The starting design is a 69-residue minibinder modelled against a helix-turn-helix protein from Pseudogracilibacillus auburnensis.

Target sequence: MNTRGYGPVYIEKGKDYVFCNEELEPVFERHALEAISEKWNRGCSIEQIAIEYERDPDEIFLAIFHQAREGKIVRKLNYRKPIKHLKIKKNVPTVIEYENRRYVYEPQNIRR

Starting binder sequence: SLHATVKMKDFTIKIAEENGLLRIEVIAKDPGVRYYIKSARSSEDNKTVDLTIKDSNGNRYRPTAELHQ

Computed backbone of the complex, before any changes:
């Protein structure tokens, strides 16, 4: 479900605005969000979690950031370079481009 | 009050002045396609609004709306 990108925006005349993260889906089911917190706290990478939940890695980063603001994160969350988004297709290995490198993920190869 | 309508192939941009602000709305022809306003620049002379818009299919648009009284 995507709850962003629909409503009107309001700007002041003569001003120049950037709307951050408008294309990212902010909504998670409660149980998924809590499971993501636990996986992060145990040492799973953003990329591993993104593959598992079929979400944009940046959406996972922001979800963990939300949980950090709620006091539910015990592992430091550091700045990430943007990951070029690739469409994930069913029945193919997940491919993520990061720092001009391609990563092919099989869930069994990810530690922590 | 200031207003604009920009008709694109697959969506319409409507701008209207509301309580001293510019209200910018993107109206999709296909309700299954989402449009995100990434940036909006209103010119100091109140003649134009420059937009960057991205859709859920990954397309980008950089329309300029001309404002009218």
């Amino acid at each position: 479900m995507n709850t962003r990108g629909y409503g009107p925006v309001y700007i002041e005349k003569g001003k120049d605005y950037v709307f951050c993260n408008e294309e990212l889906e902010p909504v998670f089911e409660r149980h998924a969000l809590e499971a993501i917190s636990e996986k992060w706290n145990r040492g799973c990478s953003i990329e591993q979690i993104a593959i598992e939940y079929e979400r944009d890695p940046d959406e996972i980063f922001l979800a963990i950031f939300h949980q950090a603001r709620e006091g539910k994160i015990v592992r430091k969350l550091n700045y990430r370079k943007p990951i070029k988004h690739l469409k994930i297709k069913k029945n193919v290995p997940t491919v993520i481009e990061y720092e001009n490198r391609r990563y092919v993920y099989e869930p069994q190869n990810i530690r922590r | 009050s200031l207003h604009a309508t920009v008709k694109m192939k697959d969506f319409t941009i409507k701008i209207a002045e509301e309580n001293g602000l510019l209200r910018i709305e993107v109206i999709a022809k296909d309700p299954g396609v989402r449009y995100y306003i990434k940036s909006a620049r209103s010119s100091e002379d109140n003649k134009t609004v420059d937009l960057t818009i991205k859709d859920s299919n990954g397309n980008r648009y950089r329309p300029t709306a001309e404002l009218h009284q």

The binder pairs two of its strands with strands near the target's N-terminus. On binder strand 3, Leu22 and Ile24 form backbone hydrogen bonds with target Ile11 and Val9. On strand 4, Lys38, Ala40 and Ser42 do the same with target Phe19, Tyr17 and Lys15. Binder Leu22, Ile24, Ile37 and Ala40 pack against a hydrophobic patch of target Val9, Ile11 and Phe19, while binder Glu17 and Lys38 form salt bridges with target Lys13 and Glu23.

All structures and outcomes here are computed, and none has been tested by experiment. Each step is compared with the parent, the best design up to that point, and all substitutions are in the binder.

## Step 1: Leu2, Leu22, Arg34 and Tyr36

With L2E/L22K/R34E/Y36W, predicted affinity decreases. Glu34 trades packing on target Asn2 and Tyr6 for a salt bridge with Arg4. Trp36 gains a hydrogen bond to the target Glu22 backbone but no longer packs on Arg4. Lys22 keeps the leucine's contacts, and position 2 loses a marginal one. Elsewhere, the salt bridge to target Lys13 disappears, so the new polar bonds may not repay the losses. The parent is kept.

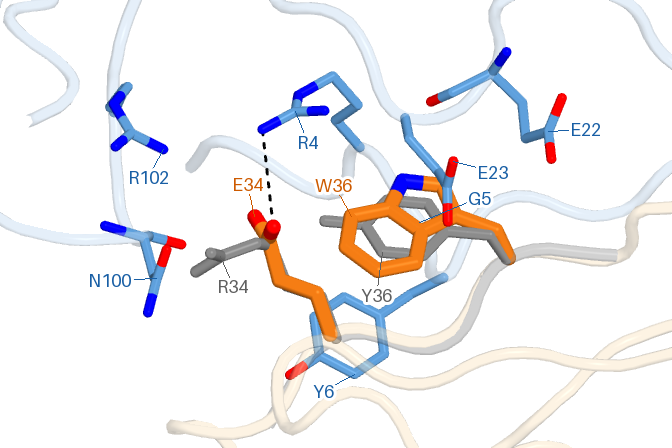
Y36W and R34E near target Arg4, Tyr6, Glu22 and Glu23, with old side chains in gray, new ones in orange and target residues in blue. Here and below, any dashes link polar atoms that lie close in one sampled model; the description keeps to bonds found in a majority of the models.

## Step 2: Leu2, Leu21, Ile24 and Ser42

L2N/L21F/I24L/S42I is predicted to destabilize the complex severely, and the binder has no reliable placement. In the parent, Leu21 lies on target Tyr10, Ile11 and Glu12, Ile24 on Val9 and Ile11, and Ser42 hydrogen-bonds to the Gly14 backbone. Both paired strands change at once, so the cause cannot be singled out. The parent stays.

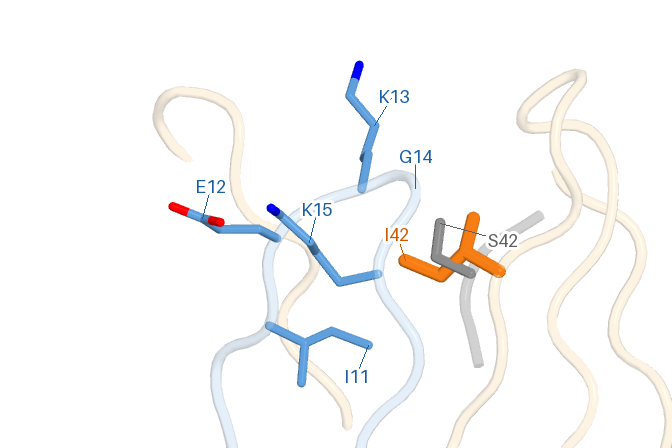
S42I beside target residues Ile11 to Lys15.

## Step 3: Ile24, Tyr36, Arg41 and Ser42

Predicted affinity falls sharply with I24V/Y36V/R41Y/S42T, and the binding mode becomes uncertain. The valines shorten side chains that covered target Val9 and Ile11 (position 24) and Arg4, Gly5, Glu22 and Glu23 (position 36), plausibly leaving gaps. Tyr41 removes a positive charge beside target Asp16, and Thr42 adds a methyl group near Gly14. None is retained.

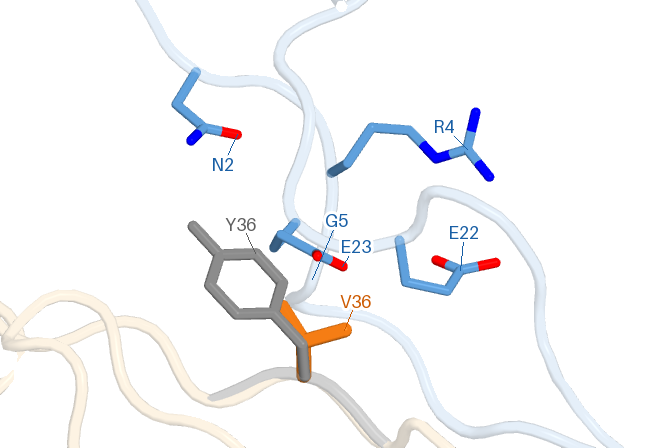
Y36V, overlaid on the parent's pose, with target Asn2, Arg4, Gly5, Glu22 and Glu23.

## Step 4: Glu17 and Tyr35

E17M/Y35W lowers predicted affinity. Met17 packs against target Lys13 but cannot replace the glutamate's salt bridge, and Trp35 only grazes target Gly5 and Tyr6. The lost charge pair is the likelier cause, and the parent is unchanged.

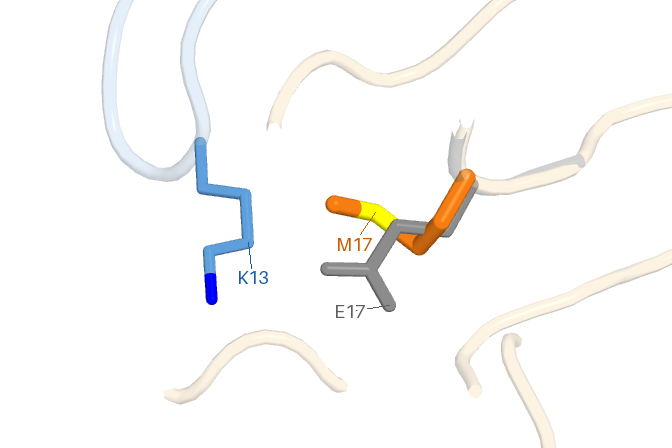
E17M next to target Lys13, with the parent overlaid on the new pose.

## Step 5: Gly20 and Tyr36

G20A/Y36K is predicted to destabilize the complex. Position 20 remains at the fringe of target Lys13. Lys36 packs only against target Glu22, whereas tyrosine also reached Arg4, Gly5 and Glu23. Despite the nearby glutamates, no salt bridge forms, which suggests that a broad ring serves better here than a positive charge. Both substitutions are dropped.

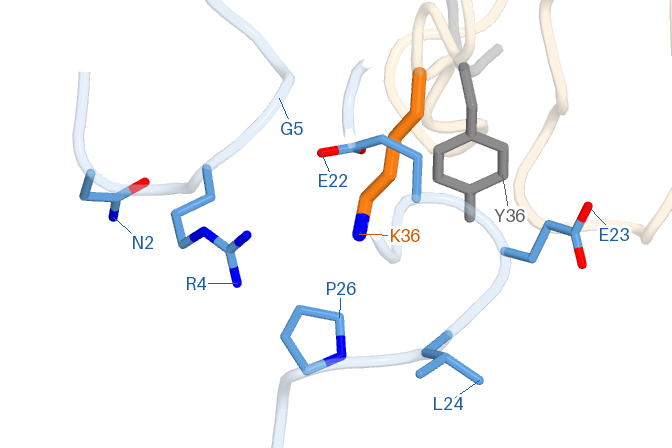
Y36K among target residues including Arg4, Gly5, Glu22 and Glu23.

## Step 6: Glu17 and Leu21

A large decrease in predicted affinity follows E17R/L21V, with no dependable model of the complex. Arg17 puts a positive charge where glutamate paired with target Lys13, and Val21 shortens the side chain lying across target Tyr10, Ile11 and Glu12. Repulsion and lost packing could both contribute. The parent stands.

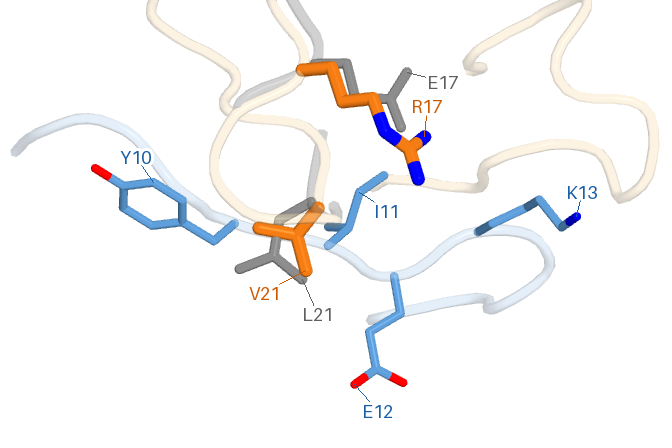
L21V and E17R alongside target Tyr10, Ile11, Glu12 and Lys13.

## Step 7: Ser42 and Glu44

S42I/E44K is predicted to destabilize the complex greatly, leaving its geometry unresolved. Glu44 only brushed target Gly14, whereas Ser42 engaged Lys13, Gly14 and Lys15. Isoleucine lacks serine's hydroxyl and may crowd this turn, although a lysine near the target's lysines could also be unfavorable. Neither is kept.

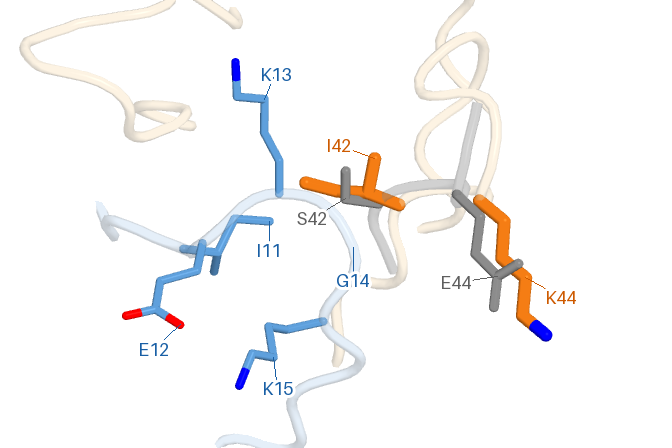
S42I and E44K with target residues Ile11 to Lys15.

## Step 8: Ile24, Lys38, Ala40 and Lys54

With I24T/K38A/A40N/K54A, predicted affinity decreases steeply and no convincing pose remains. Thr24 and Asn40 bring polar groups to the hydrophobic patch around target Ile11, where burying them is probably costly. The alanines remove both lysines near target Glu23, including its salt-bridge partner. The variant is set aside.

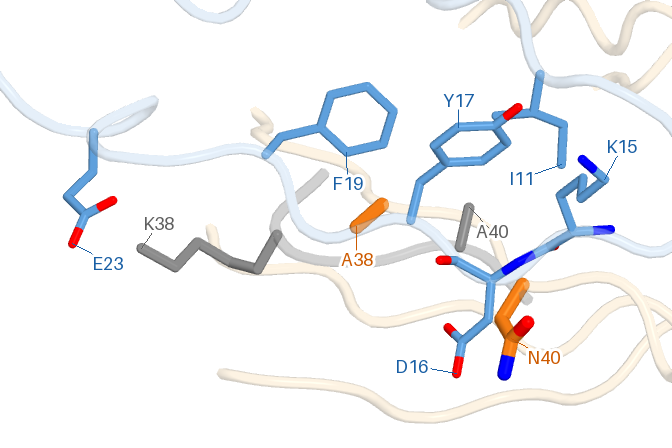
A40N and K38A, overlaid on the parent's pose, near target Ile11, Tyr17, Phe19 and Glu23.

## Step 9: Ser39 and Ser42

S39L/S42V strongly reduces predicted affinity, and the binder cannot be placed with confidence. Ser39 packed against target Val18, where leucine adds considerable bulk. Valine, like isoleucine and threonine before it, puts a β-branched side chain at position 42. The shared outcome suggests limited room beside target Gly14, though Ser42 has never been changed alone. The parent remains.

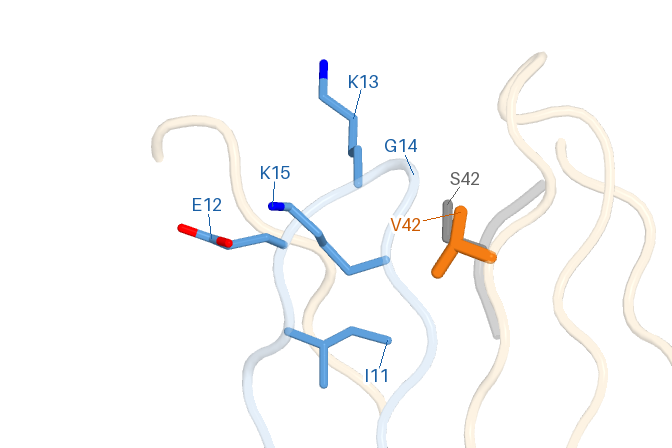
S42V against target residues Ile11 to Lys15.

## Step 10: Ile24 and Arg34

The complex is predicted to be far less stable with I24Y/R34L, and its arrangement is uncertain. Tyrosine may be too large for the space Ile24 fills against target Val9 and Ile11. Leu34 also shortens the side chain that reached target Asn2 and Tyr6. Both are discarded.

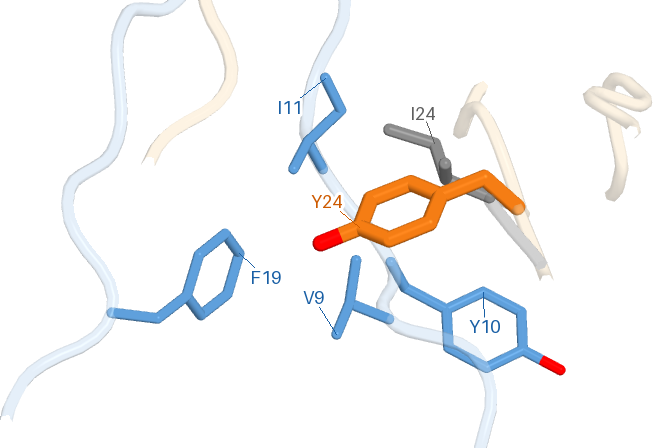
I24Y, overlaid on the parent's pose, with target Val9, Tyr10, Ile11 and Phe19.

## Step 11: Tyr36 and Ala40

Predicted affinity decreases with Y36P/A40L. Pro36 keeps contact with target Glu22 and Glu23 but gives up Arg4 and Gly5. Leu40 retains its backbone bond and packs on target Phe19 as well as Ile11. However, binder Leu21, Leu22 and Ile24 lose packing on target Tyr10, Ile11 and Val9, respectively, as though the larger side chain pushes strand 3 away. The parent is retained.

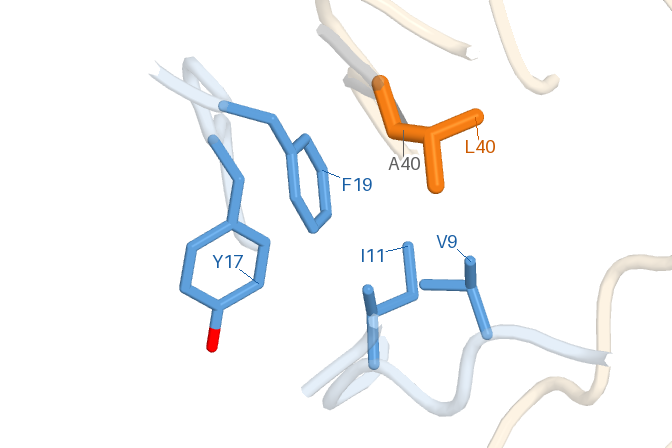
A40L among target Val9, Ile11, Tyr17 and Phe19, with the parent overlaid on the new pose.

## Step 12: Glu25, Lys54, Arg60 and Thr64

Predicted affinity increases with E25K/K54R/R60T/T64I. Lys54 hardly reached target Glu23, but Arg54 packs against it and forms a salt bridge, plausibly through its longer reach and broad guanidinium group. Binder Glu17 also gains packing on target Lys13. Lys25 only skims target Pro8, and positions 60 and 64 make no consistent contact. Arg54 offers the clearest explanation, but it is not isolated, and all four substitutions enter the new parent.

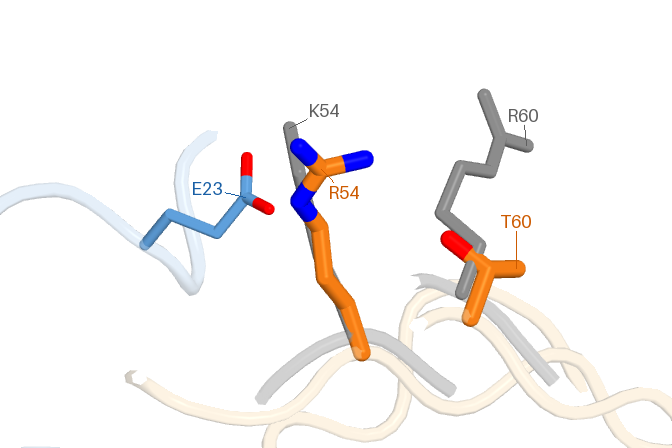
K54R and R60T, shown with target Glu23.

## Step 13: Gly20, Leu22, Tyr36 and Glu44

G20Y/L22I/Y36E/E44D is predicted to destabilize the complex heavily, with no well-defined pose. Glu36 replaces the ring with a negative charge beside target Glu22 and Glu23, where repulsion is likely. Tyr20 removes a flexible loop glycine, Ile22 reshapes a contact with target Ile11 and Lys13, and Asp44 shortens a peripheral side chain. None is carried forward.

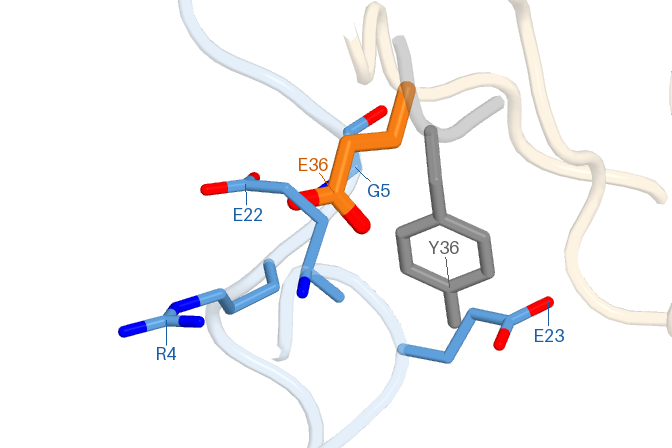
Y36E, overlaid on the parent's pose, near target Arg4, Gly5, Glu22 and Glu23.

## Step 14: Lys7 and Asn59

K7F/N59Y is predicted to stabilize the complex. Neither position contacts the target consistently, before or after, although binder Arg34 gains packing on target Gly5. The contacts do little to explain the gain, which may be indirect. This variant becomes the parent.

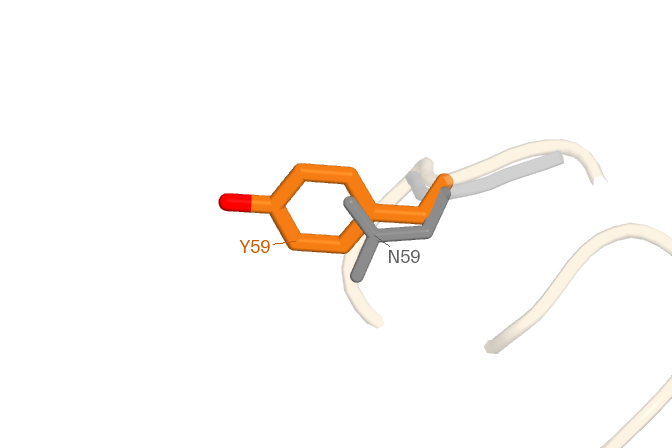
N59Y, with no target residue close enough to be drawn.

## Step 15: Lys25, Lys29, Glu44 and Ile64

K25E/K29A/E44D/I64T brings a large decrease in predicted affinity. In the current parent, Lys25 hydrogen-bonds to the target Tyr6 backbone and packs on Pro8. Glutamate, which cannot donate such a bond, merely grazes Pro8. Binder Tyr35 also loses a backbone bond to target Gly5, and Glu17 its packing on Lys13. The other substituted positions have little or no target contact, pointing to Lys25 as the likeliest source. The parent is kept.

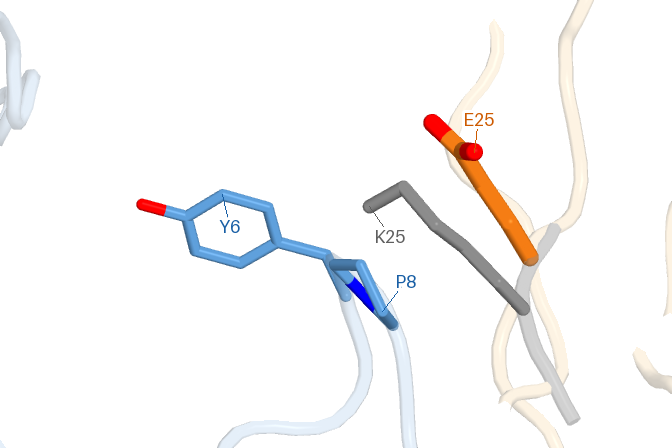
K25E beside target Tyr6 and Pro8.

## Step 16: Tyr35 and Ala40

With Y35R/A40L, predicted affinity drops greatly and the pose becomes unreliable. Leu40 may again crowd the patch at target Ile11. Tyr35 bound target Gly5 through its backbone, which arginine could in principle also do, so its part in the outcome is unclear. Neither substitution is adopted.

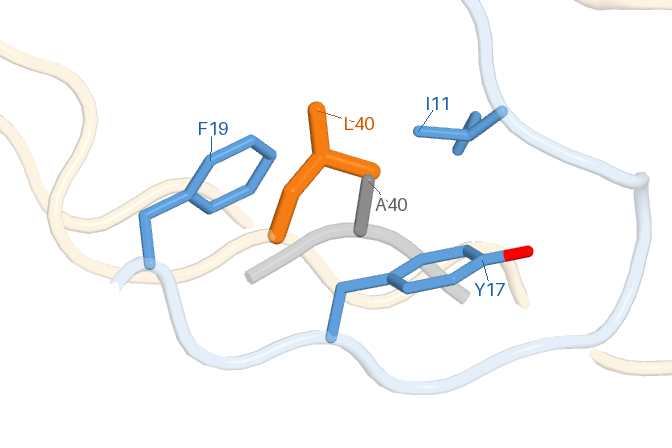
A40L with target Ile11, Tyr17 and Phe19.

## Step 17: Lys38 and Asn46

K38Y/N46S leaves predicted affinity essentially unchanged, although the binder shifts. Tyr38 keeps the backbone bond to target Phe19 and exchanges the Glu23 salt bridge for packing on Val18. Ser46 and binder Glu17 both lose packing on target Lys13. The new contact may offset these losses, and the parent stays.

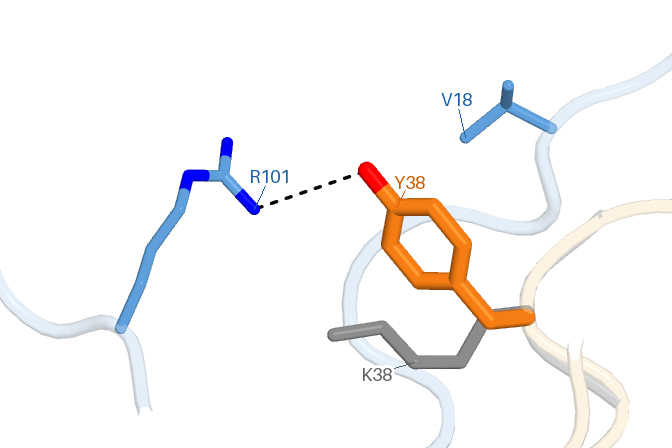
K38Y with target Val18 and Arg101, with the parent overlaid on the new pose.

## Step 18: Val26 and Tyr35

V26P/Y35H increases predicted affinity, and the binder shifts on the target. Pro26 lightly touches target Tyr6 and Gly7, where valine had no consistent contact, while His35 preserves the backbone bond to Gly5. These small changes do not clearly explain the gain, though a rigid proline and a smaller ring might ease the fit against this loop. Both are carried forward.

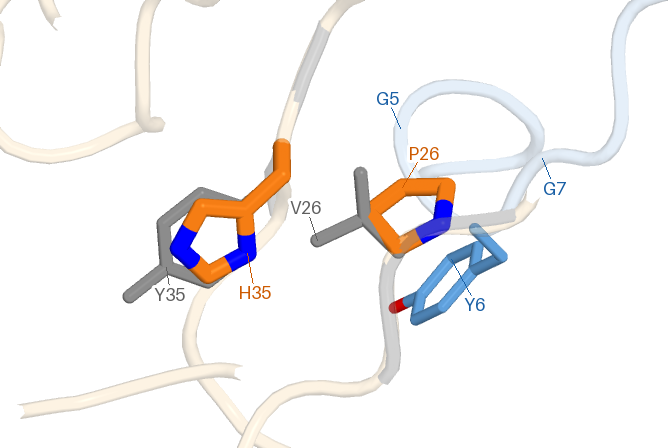
Y35H and V26P near target Gly5, Tyr6 and Gly7, with the parent overlaid on the new pose.

## The final design

The best design is that of step 18, which carries K7F/E25K/V26P/Y35H/K54R/N59Y/R60T/T64I.

Final binder sequence: SLHATVFMKDFTIKIAEENGLLRIKPIAKDPGVRHYIKSARSSEDNKTVDLTIRDSNGYTYRPIAELHQ

Its predicted affinity is far higher than that of the starting design, and its interface is modelled with confidence. The original strand pairing persists, joined by bonds from binder Lys25, His35 and Arg54. The interface also extends toward the target's C-terminus: binder Phe7, Met8 and His68 pack on target Glu97, Thr94 and Tyr98, respectively, and Asn57 makes a backbone hydrogen bond with target Lys87.

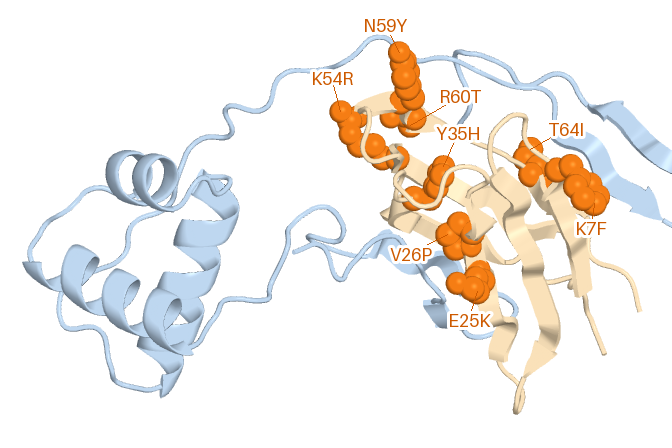
The final complex, with the target in pale blue, the binder in pale orange and side chains that differ from the start as orange spheres.

## What the target wants from a binder

Because substitutions always came in groups, preferences at single positions are inferences. The predictions favor two binder strands paired with target Val9 to Ile11 and Lys15 to Phe19. Leu21, Leu22, Ile24, Ile37 and a small Ala40 supply the hydrophobic fit, and Ser42 provides a compact hydroxyl beside target Gly14. Tyr36 spans target Arg4, Gly5, Glu22 and Glu23, and no variant replacing it matches its parent.

Around this core, the predictions favor an acidic residue at binder position 17 for target Lys13, an arginine at 54 for Glu23, and a lysine at 25 to donate a hydrogen bond to the Tyr6 backbone. Position 38 appears to accept either lysine or tyrosine. They disfavor replacing Ile24, bulky or polar residues at 40, β-branched residues at 42, and like charges facing target Lys13 or the Glu22 and Glu23 pair. The predicted gains come from preserving the core and adjusting its periphery.